Mutating a minibinder against a Lactobacillales ferredoxin

The target was a ferredoxin from Lactobacillales, or possibly one domain of it: MTLYAKVQQDACIACGLCQLAAPSLFSYDVNGIASYAPDHNTGSQPVADVAQVAFKLAYTRCPTHAIKRSNQPFPAPTPPRRPEL

The starting design was a 93-residue helical minibinder: DLAYLRLFDENVARLRGAGGSAEDRLRELERILAENGIRVPMKISERRLRSMSLREIVREMRREMKAVKAKSPEQEMIARNVFAAFLNVYLDQ

Computed backbone of the complex, before any changes:
Amino acid sequence: MTLYAKVQQDACIACGLCQLAAPSLFSYDVNGIASYAPDHNTGSQPVADVAQVAFKLAYTRCPTHAIKRSNQPFPAPTPPRRPEL
Amino acid sequence: DLAYLRLFDENVARLRGAGGSAEDRLRELERILAENGIRVPMKISERRLRSMSLREIVREMRREMKAVKAKSPEQEMIARNVFAAFLNVYLDQ
């Protein structure tokens, strides 16, 4: 039921299909690379119920499968801690 | 627009119908581009495709699209559509 989304941007061909299918969910930068807009592509905010049909269309039509989905929030990367010495 | 989506579906169908090999589909890709007056400065062989990660293929194709944009933004939109269709068919294999 709960669904999270994130774009793997290095797999994005910048085709624009996801924005046509789900304009409320995806934005693109100057090079046409898609982002999941509601959470700034962090994967931390669920897809709203009203948007799930449009999301599934965008997800299914993505030519390179760059749109990722999960039942849990996507993890944030933990930066490596450098020794103070 | 719906015209962009219809063009994408049409290109996917052409590329699926071109033959069983990635080489046949690359030739059809070049033919579609040529029908639209688009020249691709770099050729990608089936052998080269098989040696490349998805990230590398995407990077090379975006480079080609940028070169098309420098000549014609309208043609870049068409090239972007055709390259996306090609990758969709290639990855479904």
């Amino acid at each position: 039921m709960t669904l999270y989304a994130k774009v793997q941007q290095d797999a994005c061909i910048a085709c624009g299909l996801c924005q046509l299918a789900a304009p409320s969910l995806f934005s693109y930068d100057v090079n046409g690379i898609a982002s999941y807009a509601p959470d700034h592509n962090t994967g931390s905010q669920p897809v709203a119920d009203v948007a799930q049909v449009a999301f599934k269309l965008a997800y299914t039509r993505c030519p390179t499968h760059a749109i990722k989905r999960s039942n849990q929030p996507f993890p944030a990367p933990t930066p490596p801690r450098r020794p103070e010495l | 627009d719906l015209a962009y989506l219809r063009l994408f579906d049409e290109n996917v169908a052409r590329l699926r119908g071109a033959g069983g090999s990635a080489e046949d589909r690359l030739r059809e890709l070049e033919r579609i581009l040529a029908e639209n007056g688009i020249r691709v400065p770099m050729k990608i062989s089936e052998r080269r495709l098989r040696s490349m990660s998805l990230r590398e293929i995407v990077r090379e194709m975006r480079r080609e699209m940028k070169a098309v944009k420098a000549k014609s933004p309208e043609q870049e939109m068409i090239a972007r559509n055709v390259f996306a269709a090609f990758l969709n068919v290639y990855l479904d294999q």

It sat on the target through helices 1, 4 and 5. On helix 1, Y4, L5 and F8 covered a hydrophobic patch around target L17 and L20, and D9 formed a salt bridge with target R61. Helix 4 ran along target D10, A11 and I13, while helix 5 lay against the loops carrying target A14, C15, P63 and T64.

All structures and effects on binding here were computed from a prediction of the interface, and none was measured. Each mutant was compared with its parent, the best design up to that point. Mutations always refer to the binder.

1. Consider F8L with L87H, which was predicted to worsen binding greatly. F8 had rested on target L17 and P63, and L87 on target I13 and T64. The mutant could not be placed reliably, so its contacts were unknown. Shrinking one hydrophobic side chain and making another polar probably loosened the nonpolar fit. The parent stayed.

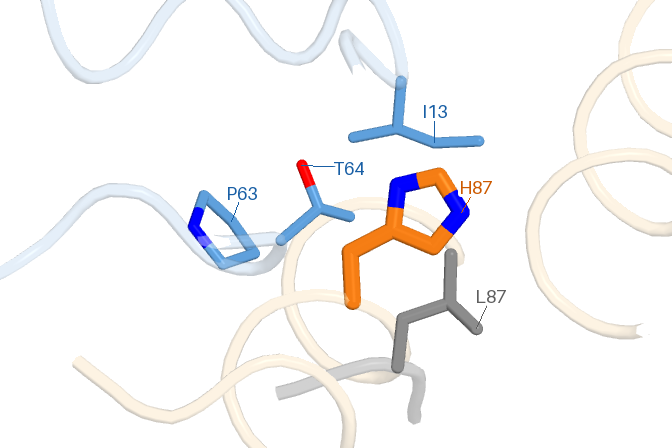
L87H near target I13, P63 and T64, overlaid on the parent's pose, with the old side chain gray, the new one orange and target residues blue. Here and below, any dashes link polar atoms that lie close in one sampled model; only those that persist from model to model count as bonds in the text.

2. For this binder, L5F, D9G, M65L and R80N together hindered predicted binding. L5 had touched target L20, M65 had touched target I13, and R80 had hydrogen-bonded to the backbone of target A14. No dependable pose emerged. Glycine could not keep the D9 salt bridge and tends to destabilize helices, making it a plausible culprit. The set was dropped.

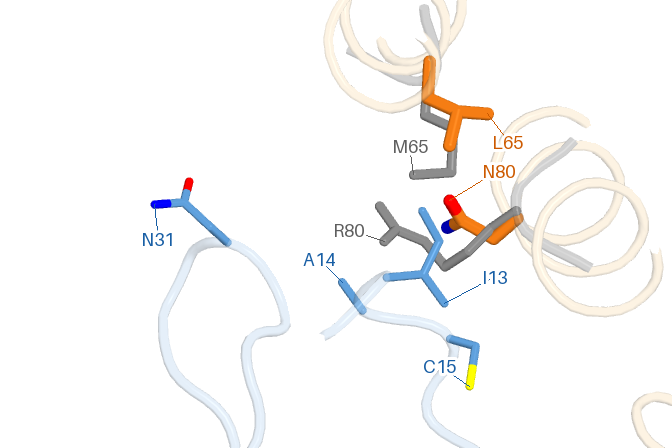
R80N and M65L overlaid on the parent's pose, near target I13, A14, C15 and N31.

3. Spread over all three contact helices, L5Q, L54Q, M61Y and R80P left predicted binding about as it was. Q5 hydrogen-bonded to target R61 and the backbone of target L20, Q54 bonded to the backbone of target T64, and Y61 still leaned on target I13. P80 lost the arginine's contacts, and Y4 lost its bond to target C15. Gains and losses apparently balanced, and the parent was kept.

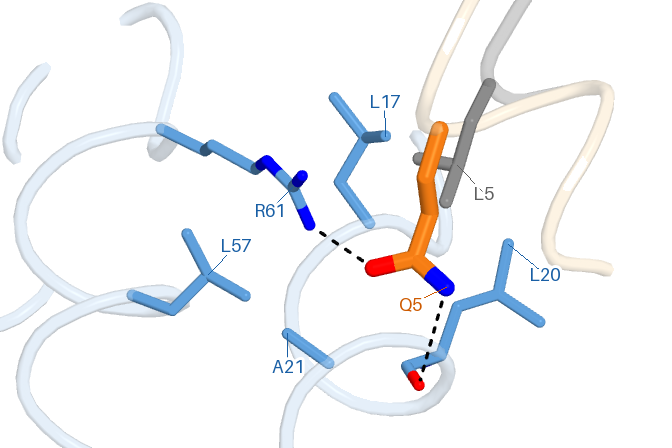
L5Q among target L17, L20, A21, L57 and R61.

4. Consider F8A, A84M, L87V and D92I, a set expected to worsen binding. The mutant's position on the target was uncertain. F8A and L87V trimmed side chains that had covered target L17 and I13, respectively, while A84M added bulk where an alanine had met target P63. Gaps or crowding could each explain the loss. D92 had only grazed target H65. None was retained.

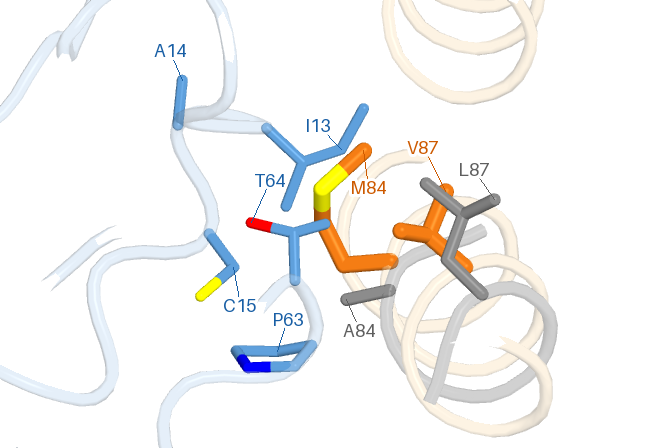
A84M and L87V overlaid on the parent's pose, near target I13, C15, P63 and T64.

5. For this binder, Y4I, D9R, L54V and R62G hindered computed binding, and no trustworthy pose was found. D9R put a positive charge where aspartate had paired with target R61, so repulsion was a reasonable suspect. The other mutations removed the tyrosine that bonded to target C15, shortened the side chain on target A11 and T64, and deleted the one on target I13 and I33. The parent stood.

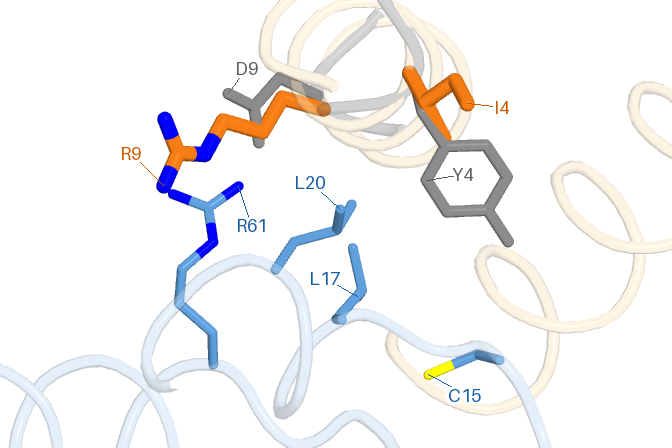
Y4I and D9R overlaid on the parent's pose, near target C15, L17, L20 and R61.

6. All hydrophobic swaps, L5F, L54I, V58M and L91F in the binder weakened predicted binding. The original side chains had fitted against target L20, A11, I13 and T64, with V58 touching both A11 and I13. The mutant's pose was unreliable, but the result suggested that shape mattered here as well as hydrophobicity. The set was discarded.

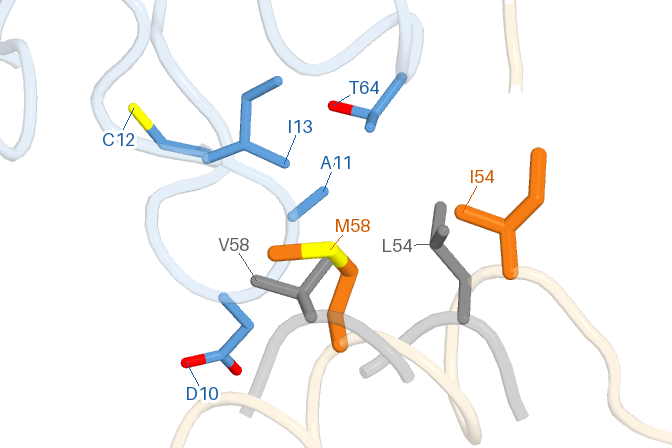
V58M and L54I beside target D10, A11, C12, I13 and T64.

7. Consider F8W, R55K, R62K and L91P, which together were modelled as worsening binding. The lysines preserved the charge of R55, which had paired with target D10, and of R62, which had lain on target I13 and I33. Tryptophan enlarged the ring on target L17, and proline risked distorting helix 5 beside target T64. Without a credible pose, the cause stayed open. The parent was unchanged.

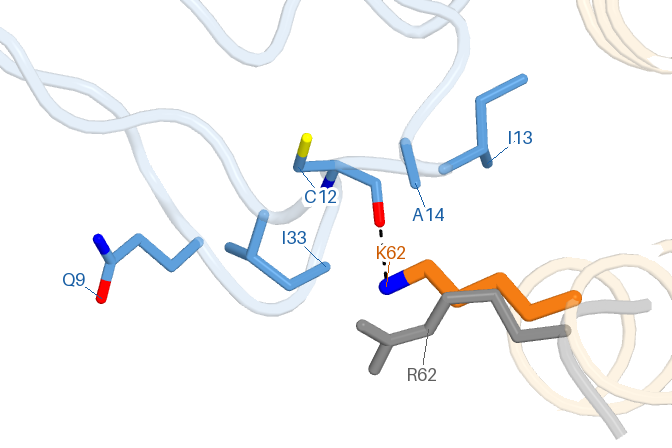
R62K near target Q9, C12, I13, A14 and I33.

8. For this binder, D1P, F8V, R55M and L87E severely hindered predicted binding, leaving no well-defined pose. D1 had only brushed target L20. However, F8V removed the ring on target L17 and P63, R55M removed the charge facing target D10, and L87E brought a carboxylate toward hydrophobic target I13. Burying an unpaired charge is costly and may have contributed. Nothing was carried forward.

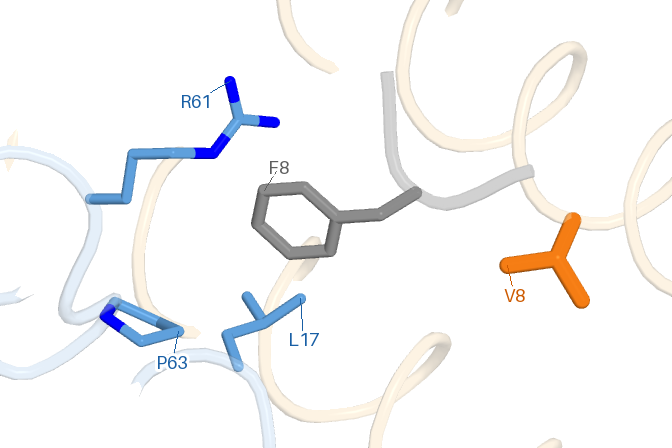
F8V overlaid on the parent's pose, near target L17, R61 and P63.

9. On helices 1 and 5, F8Q, D9A, N88Q and L91A weakened the expected binding. No pose was convincing. The mutant gave up the aromatic ring on target L17 and P63, the salt bridge to target R61 and most of the side chain on target T64. Those losses could have masked any effect of lengthening N88, which had touched target P63. The parent was retained.

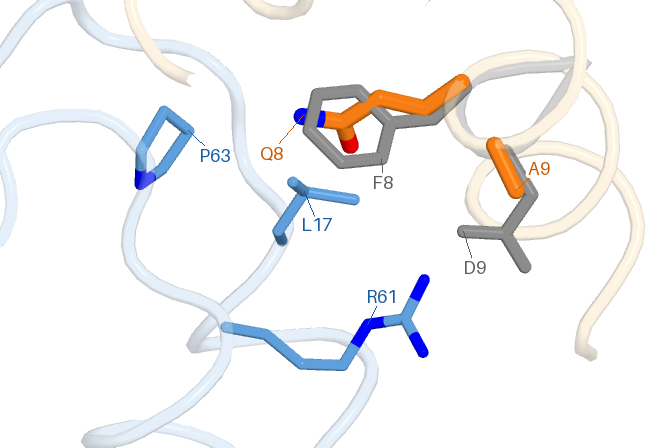
F8Q and D9A overlaid on the parent's pose, near target L17, R61 and P63.

10. Consider N81I with N88Q, which was predicted to improve binding greatly. N81 had made no lasting contact and I81 only grazed target L17, while Q88 stayed on target P63. Elsewhere, L5 moved from target L20 to A21, F8 reached target R61, R62 bonded to the backbone of target Q9, and Y4 let go of target C15 and L17. The binder seemed to have settled differently, though neither mutation's own contacts explained so large a gain. This became the parent.

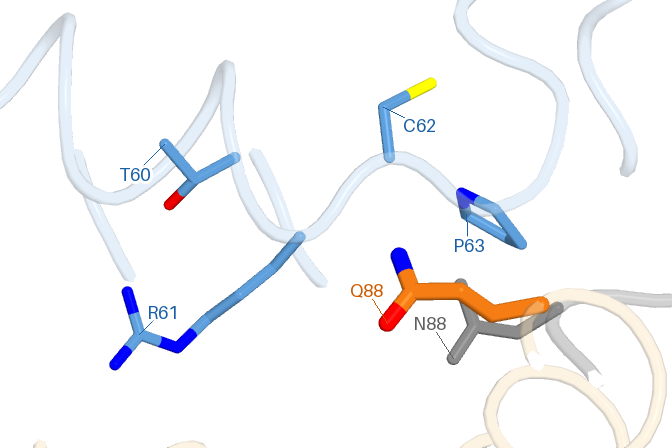
N88Q beside target T60, R61, C62 and P63.

11. For this binder, Y4L, L7F, F8H and R25Q helped predicted binding. L4 kept the contact with target L20, and H8 kept those with target L17 and R61, suggesting that a smaller, more polar ring could do the job. Positions 7 and 25 had no steady target contact before or after. On helix 5, A84 picked up target L17, Q88 touched target R61, and D92 hydrogen-bonded to target H65. All four mutations were carried forward, with their individual effects unresolved.

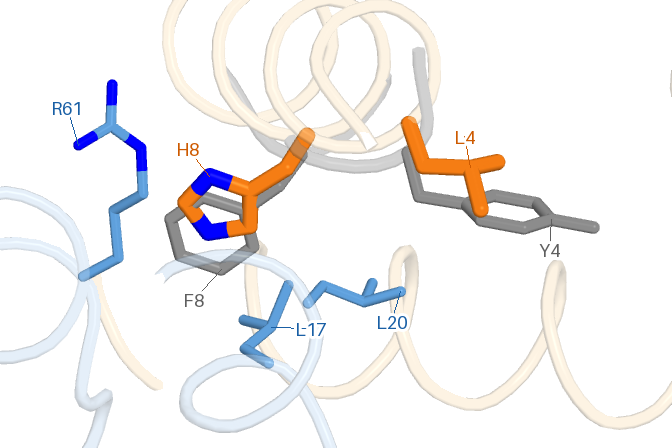
F8H and Y4L beside target L17, L20 and R61.

12. Scattered along the binder, N11S, G20S, L54F and F83L strengthened predicted binding. Only position 54 touched the target consistently. By now L54 only skimmed target T64, whereas F54 lay against both target A11 and T64, plausibly filling the space better. A84 traded target L17 for P63, and R80 and Q88 eased off target C15 and R61, respectively. The other mutations may have acted through the fold. This mutant became the parent.

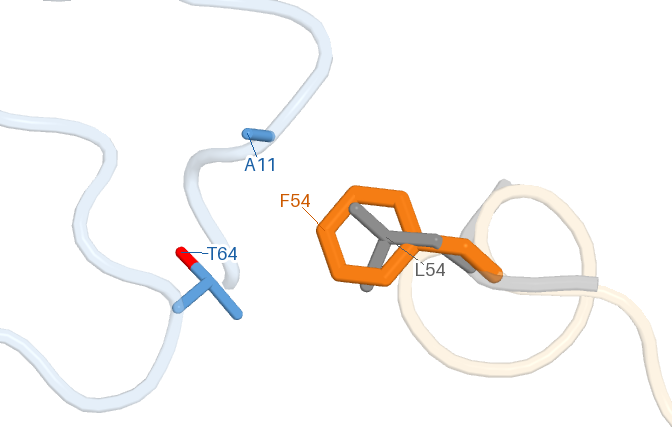
L54F beside target A11 and T64.

13. Consider A84P with L91E, a pair computed to worsen binding sharply. P84 kept the alanine's contacts with target C15 and P63 and added target L17, but proline lacks the backbone NH that a helix relies on. E91 lost the leucine's contact with target T64 and merely brushed target P63. Helix strain, lost hydrophobic cover or both could have been responsible. Neither was kept.

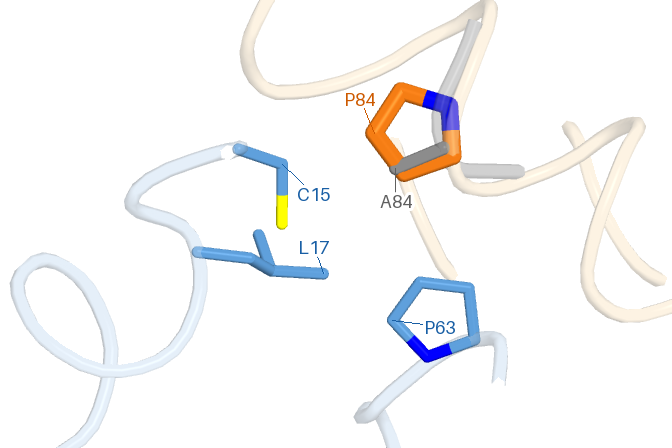
A84P beside target C15, L17 and P63.

14. For this binder, R62T with M65I was roughly neutral for predicted binding. T62 still touched target I13 but lost target I33 and the arginine's backbone bonds to target Q9 and C12. I65 kept target C15 and gave up target I13. A new hydrogen bond from K66 to target N31 may have compensated, or the lost contacts may have mattered little. The parent stayed.

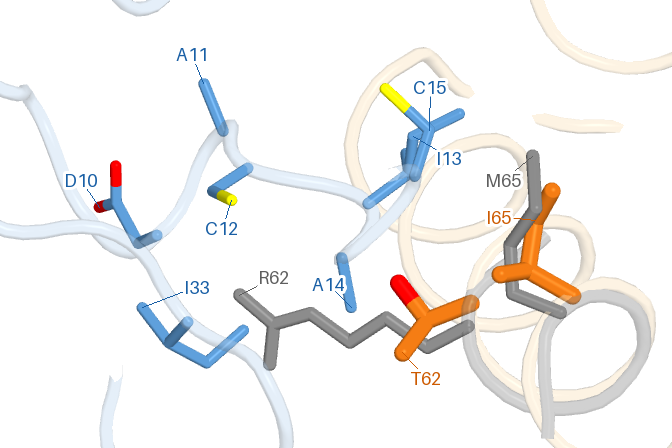
R62T and M65I near target A11, C12, I13, C15 and I33.

15. On helices 4 and 5, V58D, R80K, I81V and L91F greatly weakened modelled binding, and the mutant had no reliable placement. V58 had nestled against target A11 and I13, a nonpolar spot likely to suit aspartate poorly. R80 and I81 had made only glancing contacts, while L91F put a bulkier group at target T64. The set was dropped.

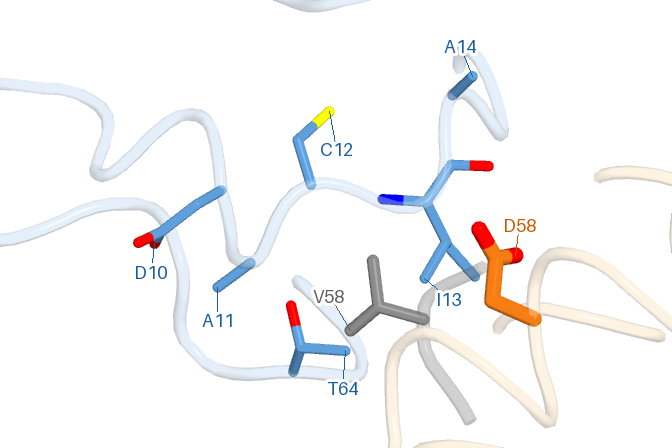
V58D overlaid on the parent's pose, near target D10, A11, I13 and T64.

16. Consider R62K with Q88L, which was expected to leave binding about the same. K62 stayed on target I13 and L88 on target P63, but their predecessors' bonds to the backbone of target Q9, C12 and T60 disappeared, as did the contact with target I33. This suggested that those bonds were dispensable so long as the nonpolar contacts remained. The parent was kept.

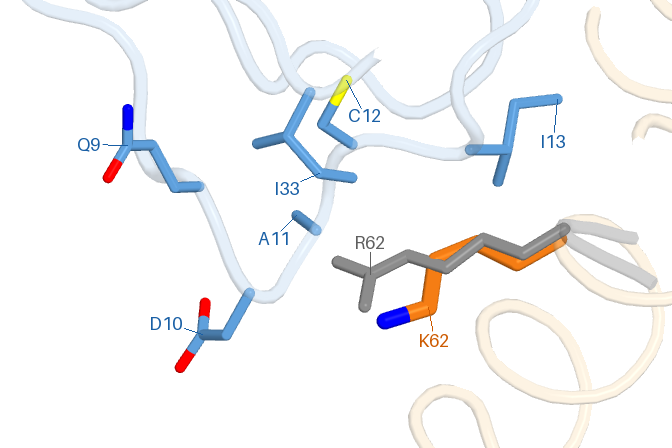
R62K near target Q9, C12, I13 and I33.

17. For this binder, L4V, L5N, A84K and L91Q strongly hindered predicted binding. The pose was too uncertain to read. L4 and L5 had covered target L20, and L91 had covered target T64, so the mutant offered less hydrophobic surface at both sites. A84K also put a long, charged side chain where a methyl group had fitted against target C15 and P63. None was retained.

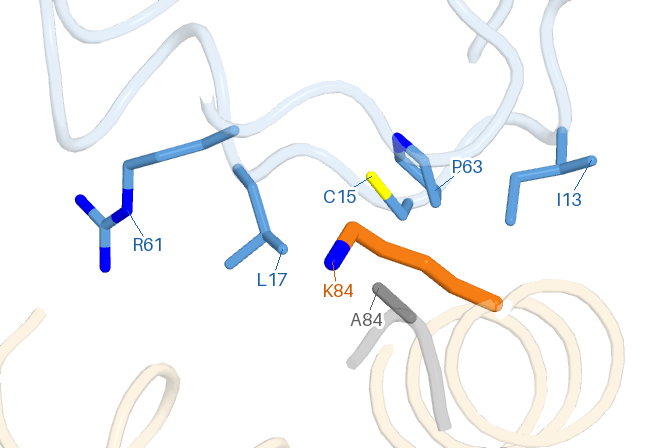
A84K near target I13, C15, L17, R61 and P63.

18. Both on helix 1, L4V and H8W in the binder weakened predicted binding. V4 still touched target L20, and W8 still touched target L17 and R61. However, L5 shifted from target L20 toward L57 and R61, A84 lost target P63, and Q88 lost its bond to target T60. The larger ring may have nudged the helices out of place, though the shorter valine could also have contributed. The parent stood.

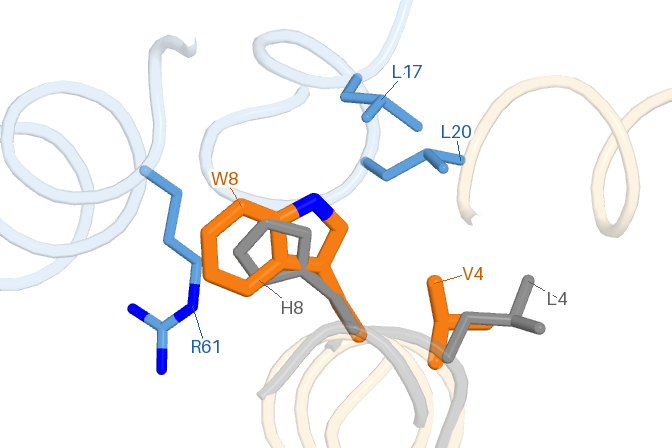
H8W and L4V beside target L17, L20 and R61.

The best design overall was mutant 12, which carried Y4L, L7F, F8H, N11S, G20S, R25Q, L54F, N81I, F83L and N88Q. It had a confidently modelled interface and was predicted to bind far better than the start: DLALLRFHDESVARLRGAGSSAEDQLRELERILAENGIRVPMKISERRLRSMSFREIVREMRREMKAVKAKSPEQEMIARIVLAAFLQVYLDQ

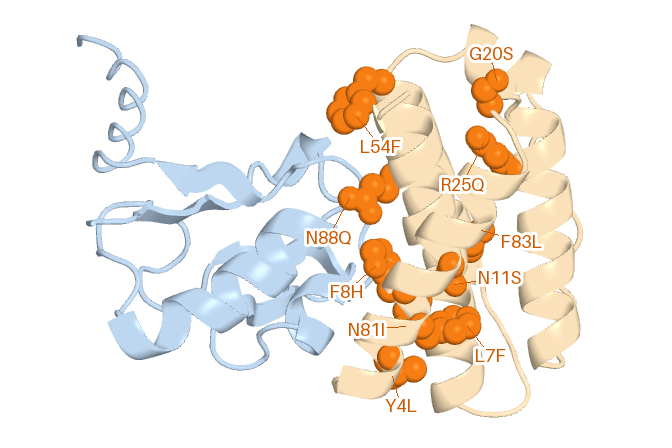
The whole final complex, with the target pale blue, the binder pale orange and side chains that differ from the start as orange spheres.

So what did this target want? The predictions favored a closely fitted, mostly hydrophobic surface. On binder helix 1, that meant leucines at 4 and 5 over target L20, a moderate ring such as histidine or phenylalanine at 8 against target L17 and R61, and aspartate at 9 paired with target R61. On helix 4, F54 covered target A11 and T64, while V58, M61 and M65 surrounded target I13. On helix 5, they favored a small alanine at 84 against target C15 and P63, leucine at 87 on target I13, and leucine at 91 on target T64. I81 and Q88 arrived together with the largest gain. Positions 62 and 88 appeared flexible provided they still touched target I13 and P63, respectively.

The predictions disfavored mutants with charges at binder positions 58, 84, 87 or 91, proline at 84 or 91, no acid at 9, or either tryptophan or a non-aromatic residue at 8. Since every mutant carried several mutations, these were trends across combinations, with no single substitution tested alone.